# Shaping a nanobody against serine O-acetyltransferase

An arginine stands in the middle of a loop near the N-terminus of bacterial serine O-acetyltransferase, an enzyme of cysteine biosynthesis. That loop and its neighbors form the site for this nanobody. Every structure and binding effect here is inferred by computation, not observed.

Target sequence: MTSIDVPTRTVIGPRLVVRHGFGLVVHADAVIGADVVLRQGVTVGALVGSHGAPRIGDRTEVGSGSQLIGAITIGEDVKIGAGAVVVRDIPAGRTAVGNPARLLGDAA

Starting nanobody: QVQLVESGGGLVQAGGSLRLSCAASGFTDNDYAMYWYRQAPGKEREWVAAINSDGIPKEYADSVKGRFTISRDNAKNTVYLQMNSLKPEDTAVYYCYVRYSRDYWGQGTQVTVSA

Predicted complex (target, then binder):
Amino acid sequence: MTSIDVPTRTVIGPRLVVRHGFGLVVHADAVIGADVVLRQGVTVGALVGSHGAPRIGDRTEVGSGSQLIGAITIGEDVKIGAGAVVVRDIPAGRTAVGNPARLLGDAA
Amino acid sequence: QVQLVESGGGLVQAGGSLRLSCAASGFTDNDYAMYWYRQAPGKEREWVAAINSDGIPKEYADSVKGRFTISRDNAKNTVYLQMNSLKPEDTAVYYCYVRYSRDYWGQGTQVTVSA
Repeated sequence: MTSIDVPTRTVIGPRLVVRHGFGLVVHADAVIGADVVLRQGVTVGALVGSHGAPRIGDRTEVGSGSQLIGAITIGEDVKIGAGAVVVRDIPAGRTAVGNPARLLGDAA
Repeated sequence: QVQLVESGGGLVQAGGSLRLSCAASGFTDNDYAMYWYRQAPGKEREWVAAINSDGIPKEYADSVKGRFTISRDNAKNTVYLQMNSLKPEDTAVYYCYVRYSRDYWGQGTQVTVSA
């Protein structure tokens, strides 16, 4: 039995990998690219009262328990650390961690 | 009974355009994304484009971005693929696909692009 609840209307690119899909929630209007990895407890959702849901670029990996919220664009080849809360766009190739998420490698 | 029927394929010269259609019937609603895939001779089936049920969230394979446009008309339960600036490497059988209660595939329509 799978506990993955991704709406049938959601655009999902090929070869999506869902690791331990318990608690995975994906908004109907999200767009998931090719070769994306989503781990358990991930939320891909909209802001209350707002239009739009996240777009996740190809080959991006989203760590357990992370929240991607709002009309944001996550670039390709991004890594989202476990438990991160992402409320802003993440450029391609970057790693984001924390709540609110920040890019690794940026100056303190 | 669910059916996906593609049409609009044909022979066209490089640089030309074609518009494919896929009519869906037998679904109890239209709350599903619709997808185009293609398969060239001797190659694996590859994804081309996808569109959300409301017609706005869309995504394309890199090889067709800027040349192909997916759209849908929910009143007709039909998805379209407008293919512009066609290249010989676009030659393939094009399939309509829906992920719903199970995987549904159309029978395909042949597109041939001559040099």

Numbering runs sequentially along each chain, without an antibody scheme. Swaps are always in the binder, and each is made on the working design, the best so far.

## The face against the target's N-terminal loop

Q: Is the Y35I variant a stronger binder than the starting design?

A: No, it is predicted to be much weaker. Y35, in CDR1, hydrogen-bonds to the backbone of target T10 and I12. Isoleucine has no hydroxyl to do this, which may be why the variant finds no reliable pose.

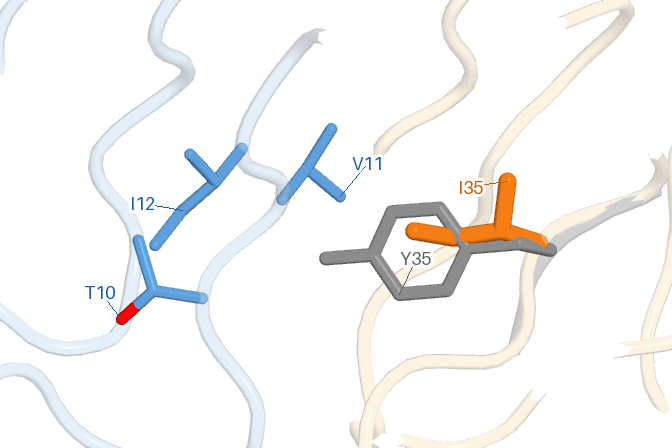
Y35I overlaid on the earlier pose near target T10, V11 and I12, with the old side chain gray, the new one orange and target residues blue. These views use one predicted model apiece and draw its polar contacts as dashes; the text follows the consensus of the predictions, so the two can differ.

Q: Does I56V/P57G weaken or strengthen binding?

A: It weakens predicted binding sharply, leaving the pose uncertain. In CDR2, I56 has no consistent target contact, and P57 only grazes target V11, D29 and V31. Such light contacts do not explain the loss.

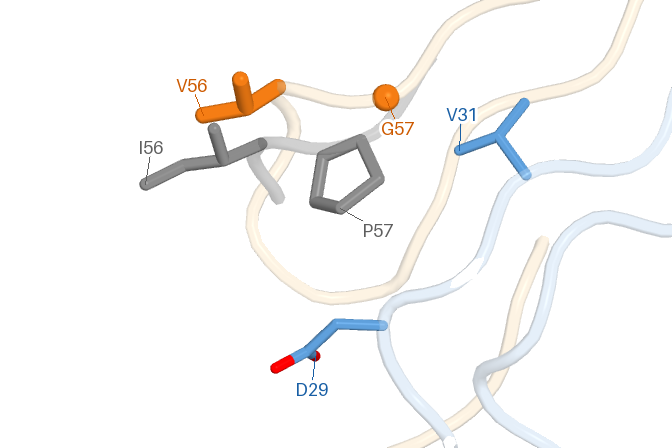
I56V/P57G near target D29 and V31.

Q: What's the likely effect of Y32G?

A: Likely a large loss, with no dependable pose. The ring of Y32, in CDR1, rests against target T8. Glycine removes that surface and may also loosen the loop.

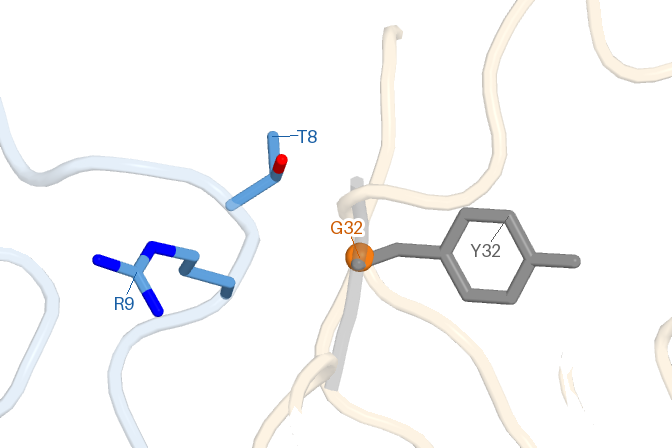
Y32G near target T8 and R9.

## CDR2 and CDR1 around target V11, V31 and R9

Q: Is I51G/E59L a stronger binder than the working design?

A: Yes, it is modelled as stronger and becomes the working design. In CDR2, E59 touches target V31 and forms a salt bridge with R55, but lies near the like-charged D58. Leucine gives up both charge interactions and nestles against target V11 and V31, a good match for nonpolar valines. Position 51 only skims V11 either way.

Nearby, binder D31 gains a salt bridge to R9, N52 meets V11 and P57 meets V31, while A33 loses R9, A50 loses V11 and N52 loses a bond to A28. The credit belongs to the pair of swaps.

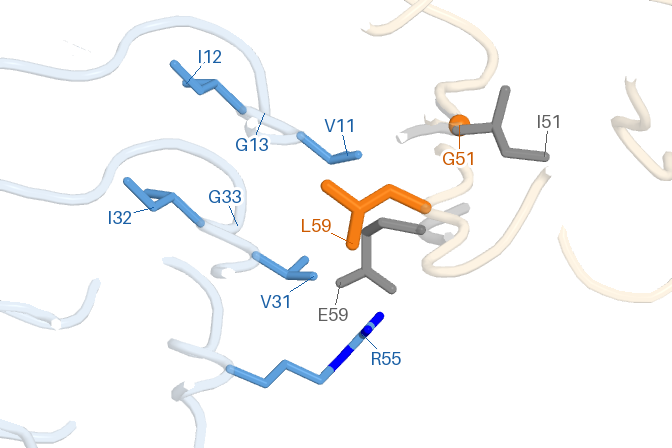
I51G/E59L near target V11, V31 and R55.

Q: Does D31G weaken or strengthen binding?

A: Neither; predicted binding is steady, and D31 stays. This CDR1 aspartate lies along target R9, pairs with its charge and hydrogen-bonds to T8 through its backbone. Glycine hardly reaches R9, so those contacts appear dispensable here.

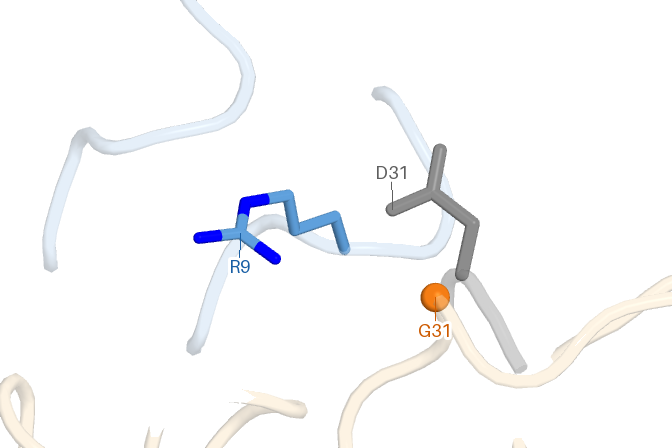
D31G beside target R9.

Q: What's the likely effect of N52S/L59E?

A: Likely a loss. In CDR2, N52 leans on target R9 and V11, whereas serine hydrogen-bonds to the R9 backbone. E59 recovers its salt bridge with R55, but sits near D58 again and lacks leucine's valine contacts. Binder A33 also leaves V11. Thinner coverage of the valines is a plausible cause.

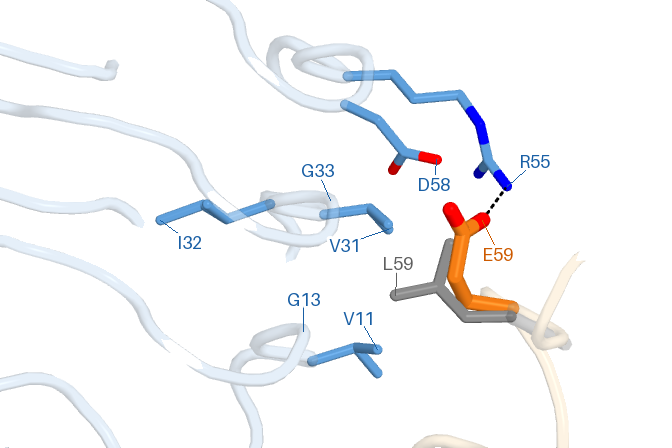
L59E near target V11, V31, R55 and D58.

Q: Is A33Q/G51I a stronger binder than the working design?

A: No, it is computed to be far weaker, with no settled pose. A33, in CDR1, makes a backbone-to-backbone hydrogen bond with target T8 and touches V11, so glutamine may be too large for so close an approach. Isoleucine at 51 is a less likely cause, since the starting design accommodates it.

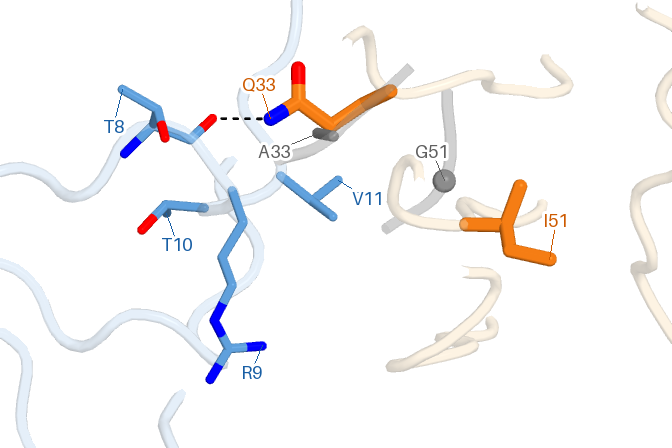
A33Q/G51I near target T8 through V11.

## Side chains facing target T8 to I12

Q: Does S53N/Y100F weaken or strengthen binding?

A: Neither; modelled binding holds level, and the swaps are not kept. In CDR2, asparagine turns a glancing contact with target R9 into a hydrogen bond. In CDR3, phenylalanine sits against T8 just as tyrosine does, suggesting that this hydroxyl is optional.

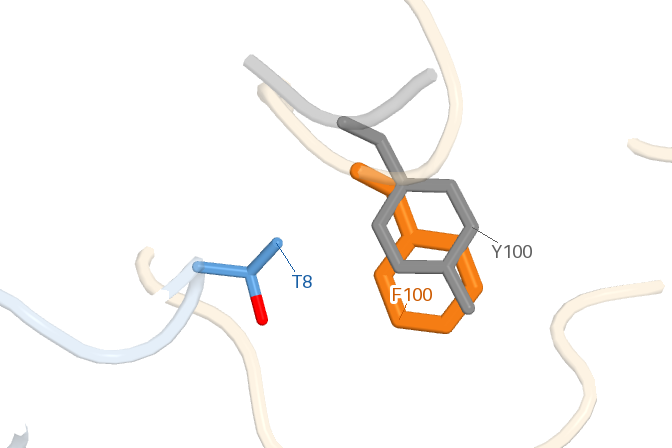
Y100F beside target T8.

Q: What's the likely effect of Y35L?

A: Likely a large loss, and the binder cannot be placed reliably. Like isoleucine, leucine cannot hydrogen-bond to the backbone of target T10 and I12. Nonpolar bulk alone seems insufficient here.

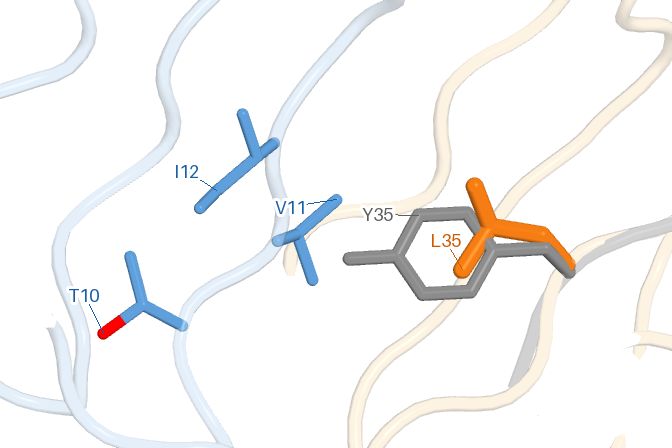
Y35L overlaid on the earlier pose near target T10, V11 and I12.

Q: Is D31S/L59E a stronger binder than the working design?

A: No, it is predicted to be much weaker, with an unresolved pose. Serine cannot form a salt bridge with target R9, and glutamate replaces the leucine covering V11 and V31. Since D31G is tolerated, suspicion falls more on L59E, though neither swap is isolated.

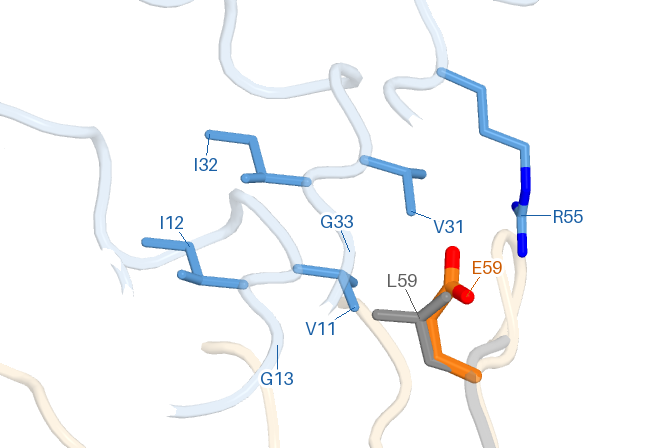
L59E overlaid on the earlier pose near target V11, V31 and R55.

## The CDR loops between target V31 and V6

Q: Does P57G weaken or strengthen binding?

A: It strengthens predicted binding and joins the working design. Proline presses on target V31, while glycine only brushes V11 and V31, so contacts do not explain the gain. A more flexible CDR2 may settle better. The earlier loss with I56V/P57G could therefore reflect V56, or the I51 and E59 present in that design.

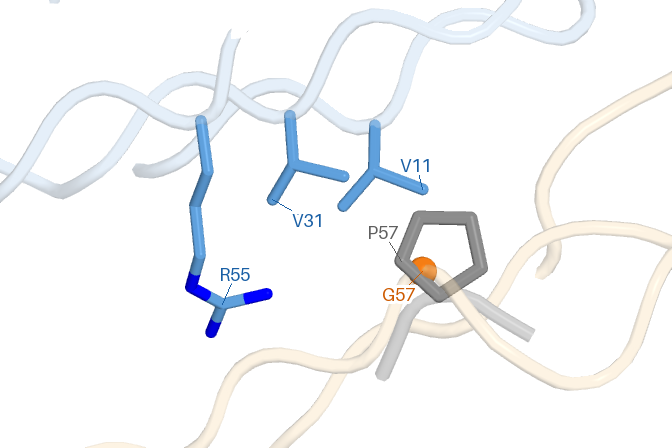
P57G near target V11, V31 and R55.

Q: What's the likely effect of Y32F?

A: Likely no real change, and Y32 stays. Both rings lie against target T8. Together with Y32G, this suggests that the ring matters and its hydroxyl does not.

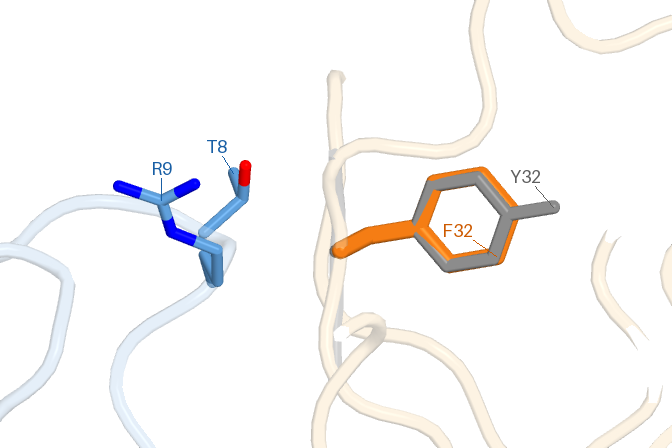
Y32F near target T8 and R9.

Q: Is G51N/R99L a stronger binder than the working design?

A: No, it is modelled as far weaker, without a trustworthy pose. R99, in CDR3, hydrogen-bonds to the backbone of target V6, P7 and T10, which leucine's side chain cannot do. G51 scarcely meets V11, though asparagine there could disturb CDR2 and share the blame.

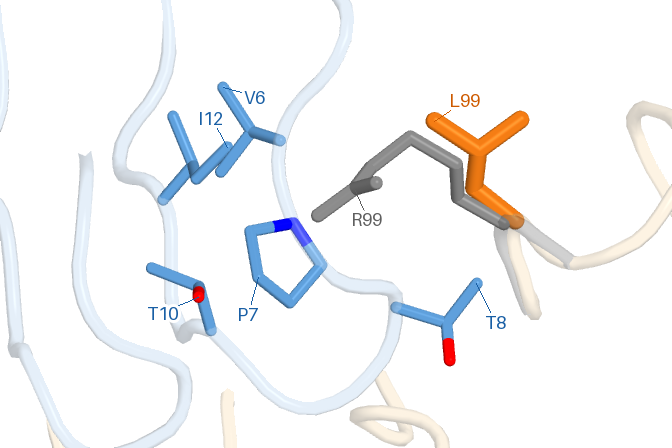
R99L overlaid on the earlier pose near target V6, P7 and T10.

Q: Does D31E/N52G weaken or strengthen binding?

A: It strengthens computed binding, and both swaps are carried forward. E31 keeps aspartate's contacts with target T8 and R9, including the salt bridge. G52 gives up asparagine's packing against R9 and most of its contact with V11. Binder Y32 also eases off T8, and R99 loses its bond to T10. The contacts do not account for the gain, though a longer acid or a slimmer CDR2 might fit more comfortably.

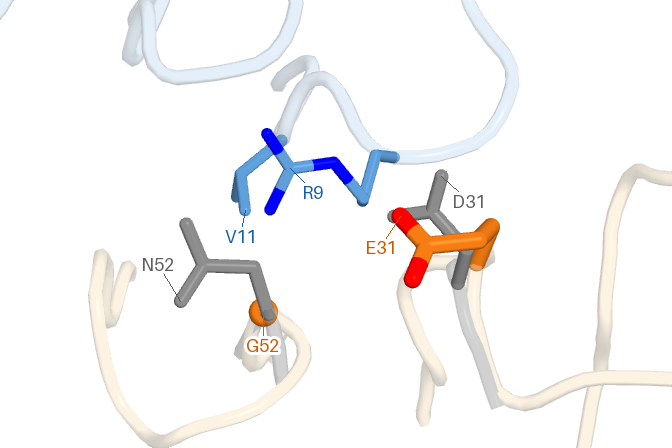
D31E/N52G near target R9 and V11.

## The center and rim of the site

Q: What's the likely effect of Y35E/S53P?

A: Likely a large loss, and the binder adopts a different pose. E35 pairs with target R55 in place of tyrosine's bonds to T10 and I12. Position 53 moves from the fringe of R9 to lie, as proline, against target A71 and I72. These new contacts apparently cannot replace the original arrangement.

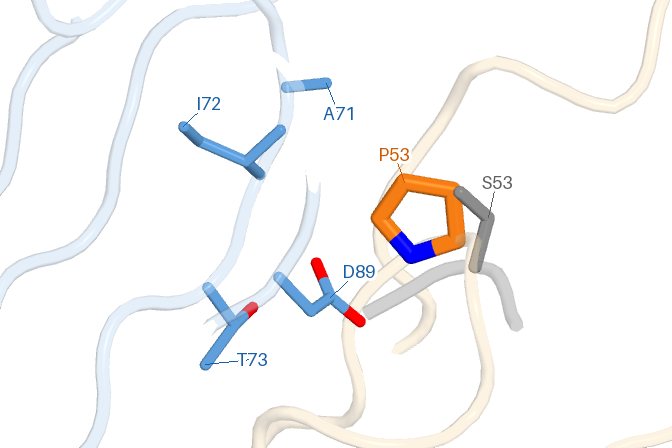
S53P near target A71 and I72, with the old binder overlaid on the new pose.

Q: Is L59E/R99F a stronger binder than the working design?

A: No, it is expected to be much weaker, and no clear pose emerges. Glutamate puts a charge where leucine covers target V11, V31 and G33. Phenylalanine cannot supply arginine's hydrogen bonds to the V6 and P7 backbone. Either swap could be responsible.

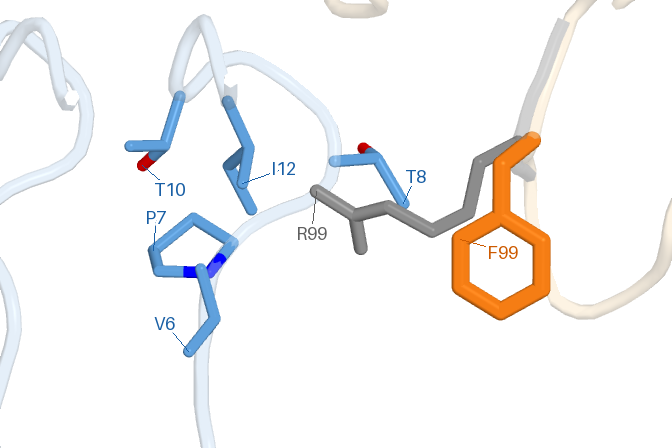
R99F overlaid on the earlier pose near target V6, P7 and T10.

Q: Does G57Y weaken or strengthen binding?

A: It weakens predicted binding. Glycine only skirts target V11, V31 and R55. Tyrosine makes fuller contact with V31 and R55, but binder L59 loses touch with G33. As with proline, a side chain here may hinder the fit of its neighbors.

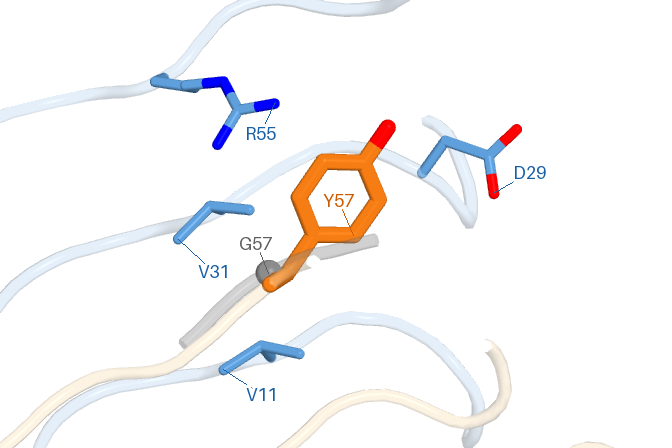
G57Y near target V11, D29, V31 and R55.

Q: What's the likely effect of E31Q/Y32R?

A: Likely a large loss. Q31 hydrogen-bonds to target R9 but loses the salt bridge and the backbone bond to T8. R32 hydrogen-bonds to T8, which tyrosine now touches only lightly, and R99 replaces Y100 against that threonine. Because D31G tolerates losing the acid, the positive charge added near R9, or the missing ring, may matter more.

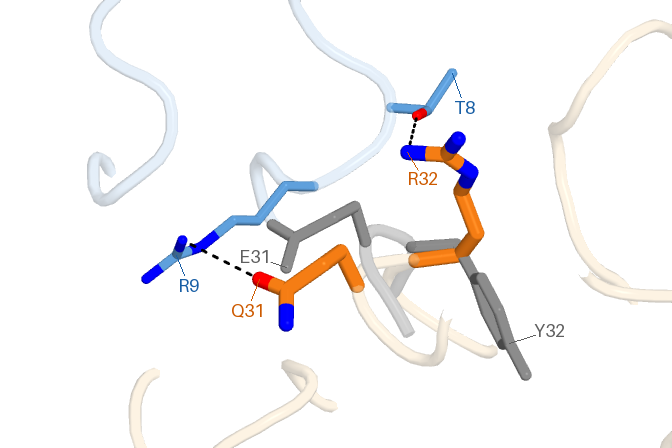
E31Q/Y32R near target T8 and R9.

Q: Is A50Y/G57N a stronger binder than the working design?

A: No, it is computed to be far weaker, with its pose in doubt. Both small CDR2 residues sit just off target V11, and G57 also borders V31 and R55. Larger side chains may crowd this surface, though their effects cannot be separated.

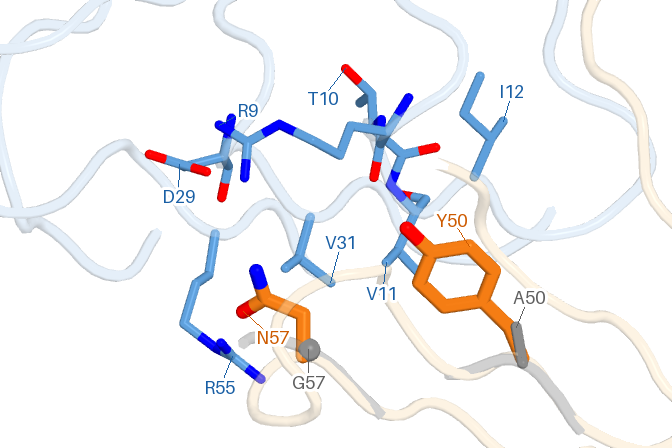
A50Y/G57N overlaid on the earlier pose near target V11, V31 and R55.

## The whole interface

The best design overall carries D31E/I51G/N52G/P57G/E59L. It is predicted to bind far better than the starting nanobody, and its interface is modelled with confidence.

Final sequence: QVQLVESGGGLVQAGGSLRLSCAASGFTDNEYAMYWYRQAPGKEREWVAAGGSDGIGKLYADSVKGRFTISRDNAKNTVYLQMNSLKPEDTAVYYCYVRYSRDYWGQGTQVTVSA

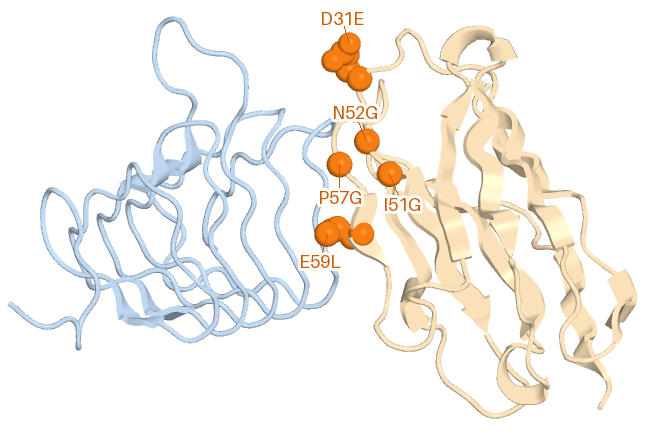
The final complex, with the target pale blue, the binder pale orange and side chains that differ from the start as orange spheres.

The predictions favor a binder that hydrogen-bonds to the exposed backbone of the target's N-terminal loop. Binder Y35 reaches T10 and I12, R99 reaches V6 and P7, and a small A33 pairs its backbone with T8. Every design that replaces one of these fares much worse, although only Y35 is tested alone.

Beside those bonds, the models prefer nonpolar cover: L59 over target V11, V31 and G33, and aromatic rings at binder 32 and 100 near T8, with or without a hydroxyl. Framework W47 rests on target P14 throughout, but is untested. An acid at binder 31 suits R9, though its salt bridge does not appear essential.

In CDR2, the favored design has alanine at 50 and glycine at 51, 52 and 57, with only the last isolated as a gain. The predictions argue against bulk at 57 and possibly at 33 and 50, against glutamate at 59 near target D58, against glycine and probably arginine at 32, and against stripping the hydrogen-bonding groups from 35 or 99.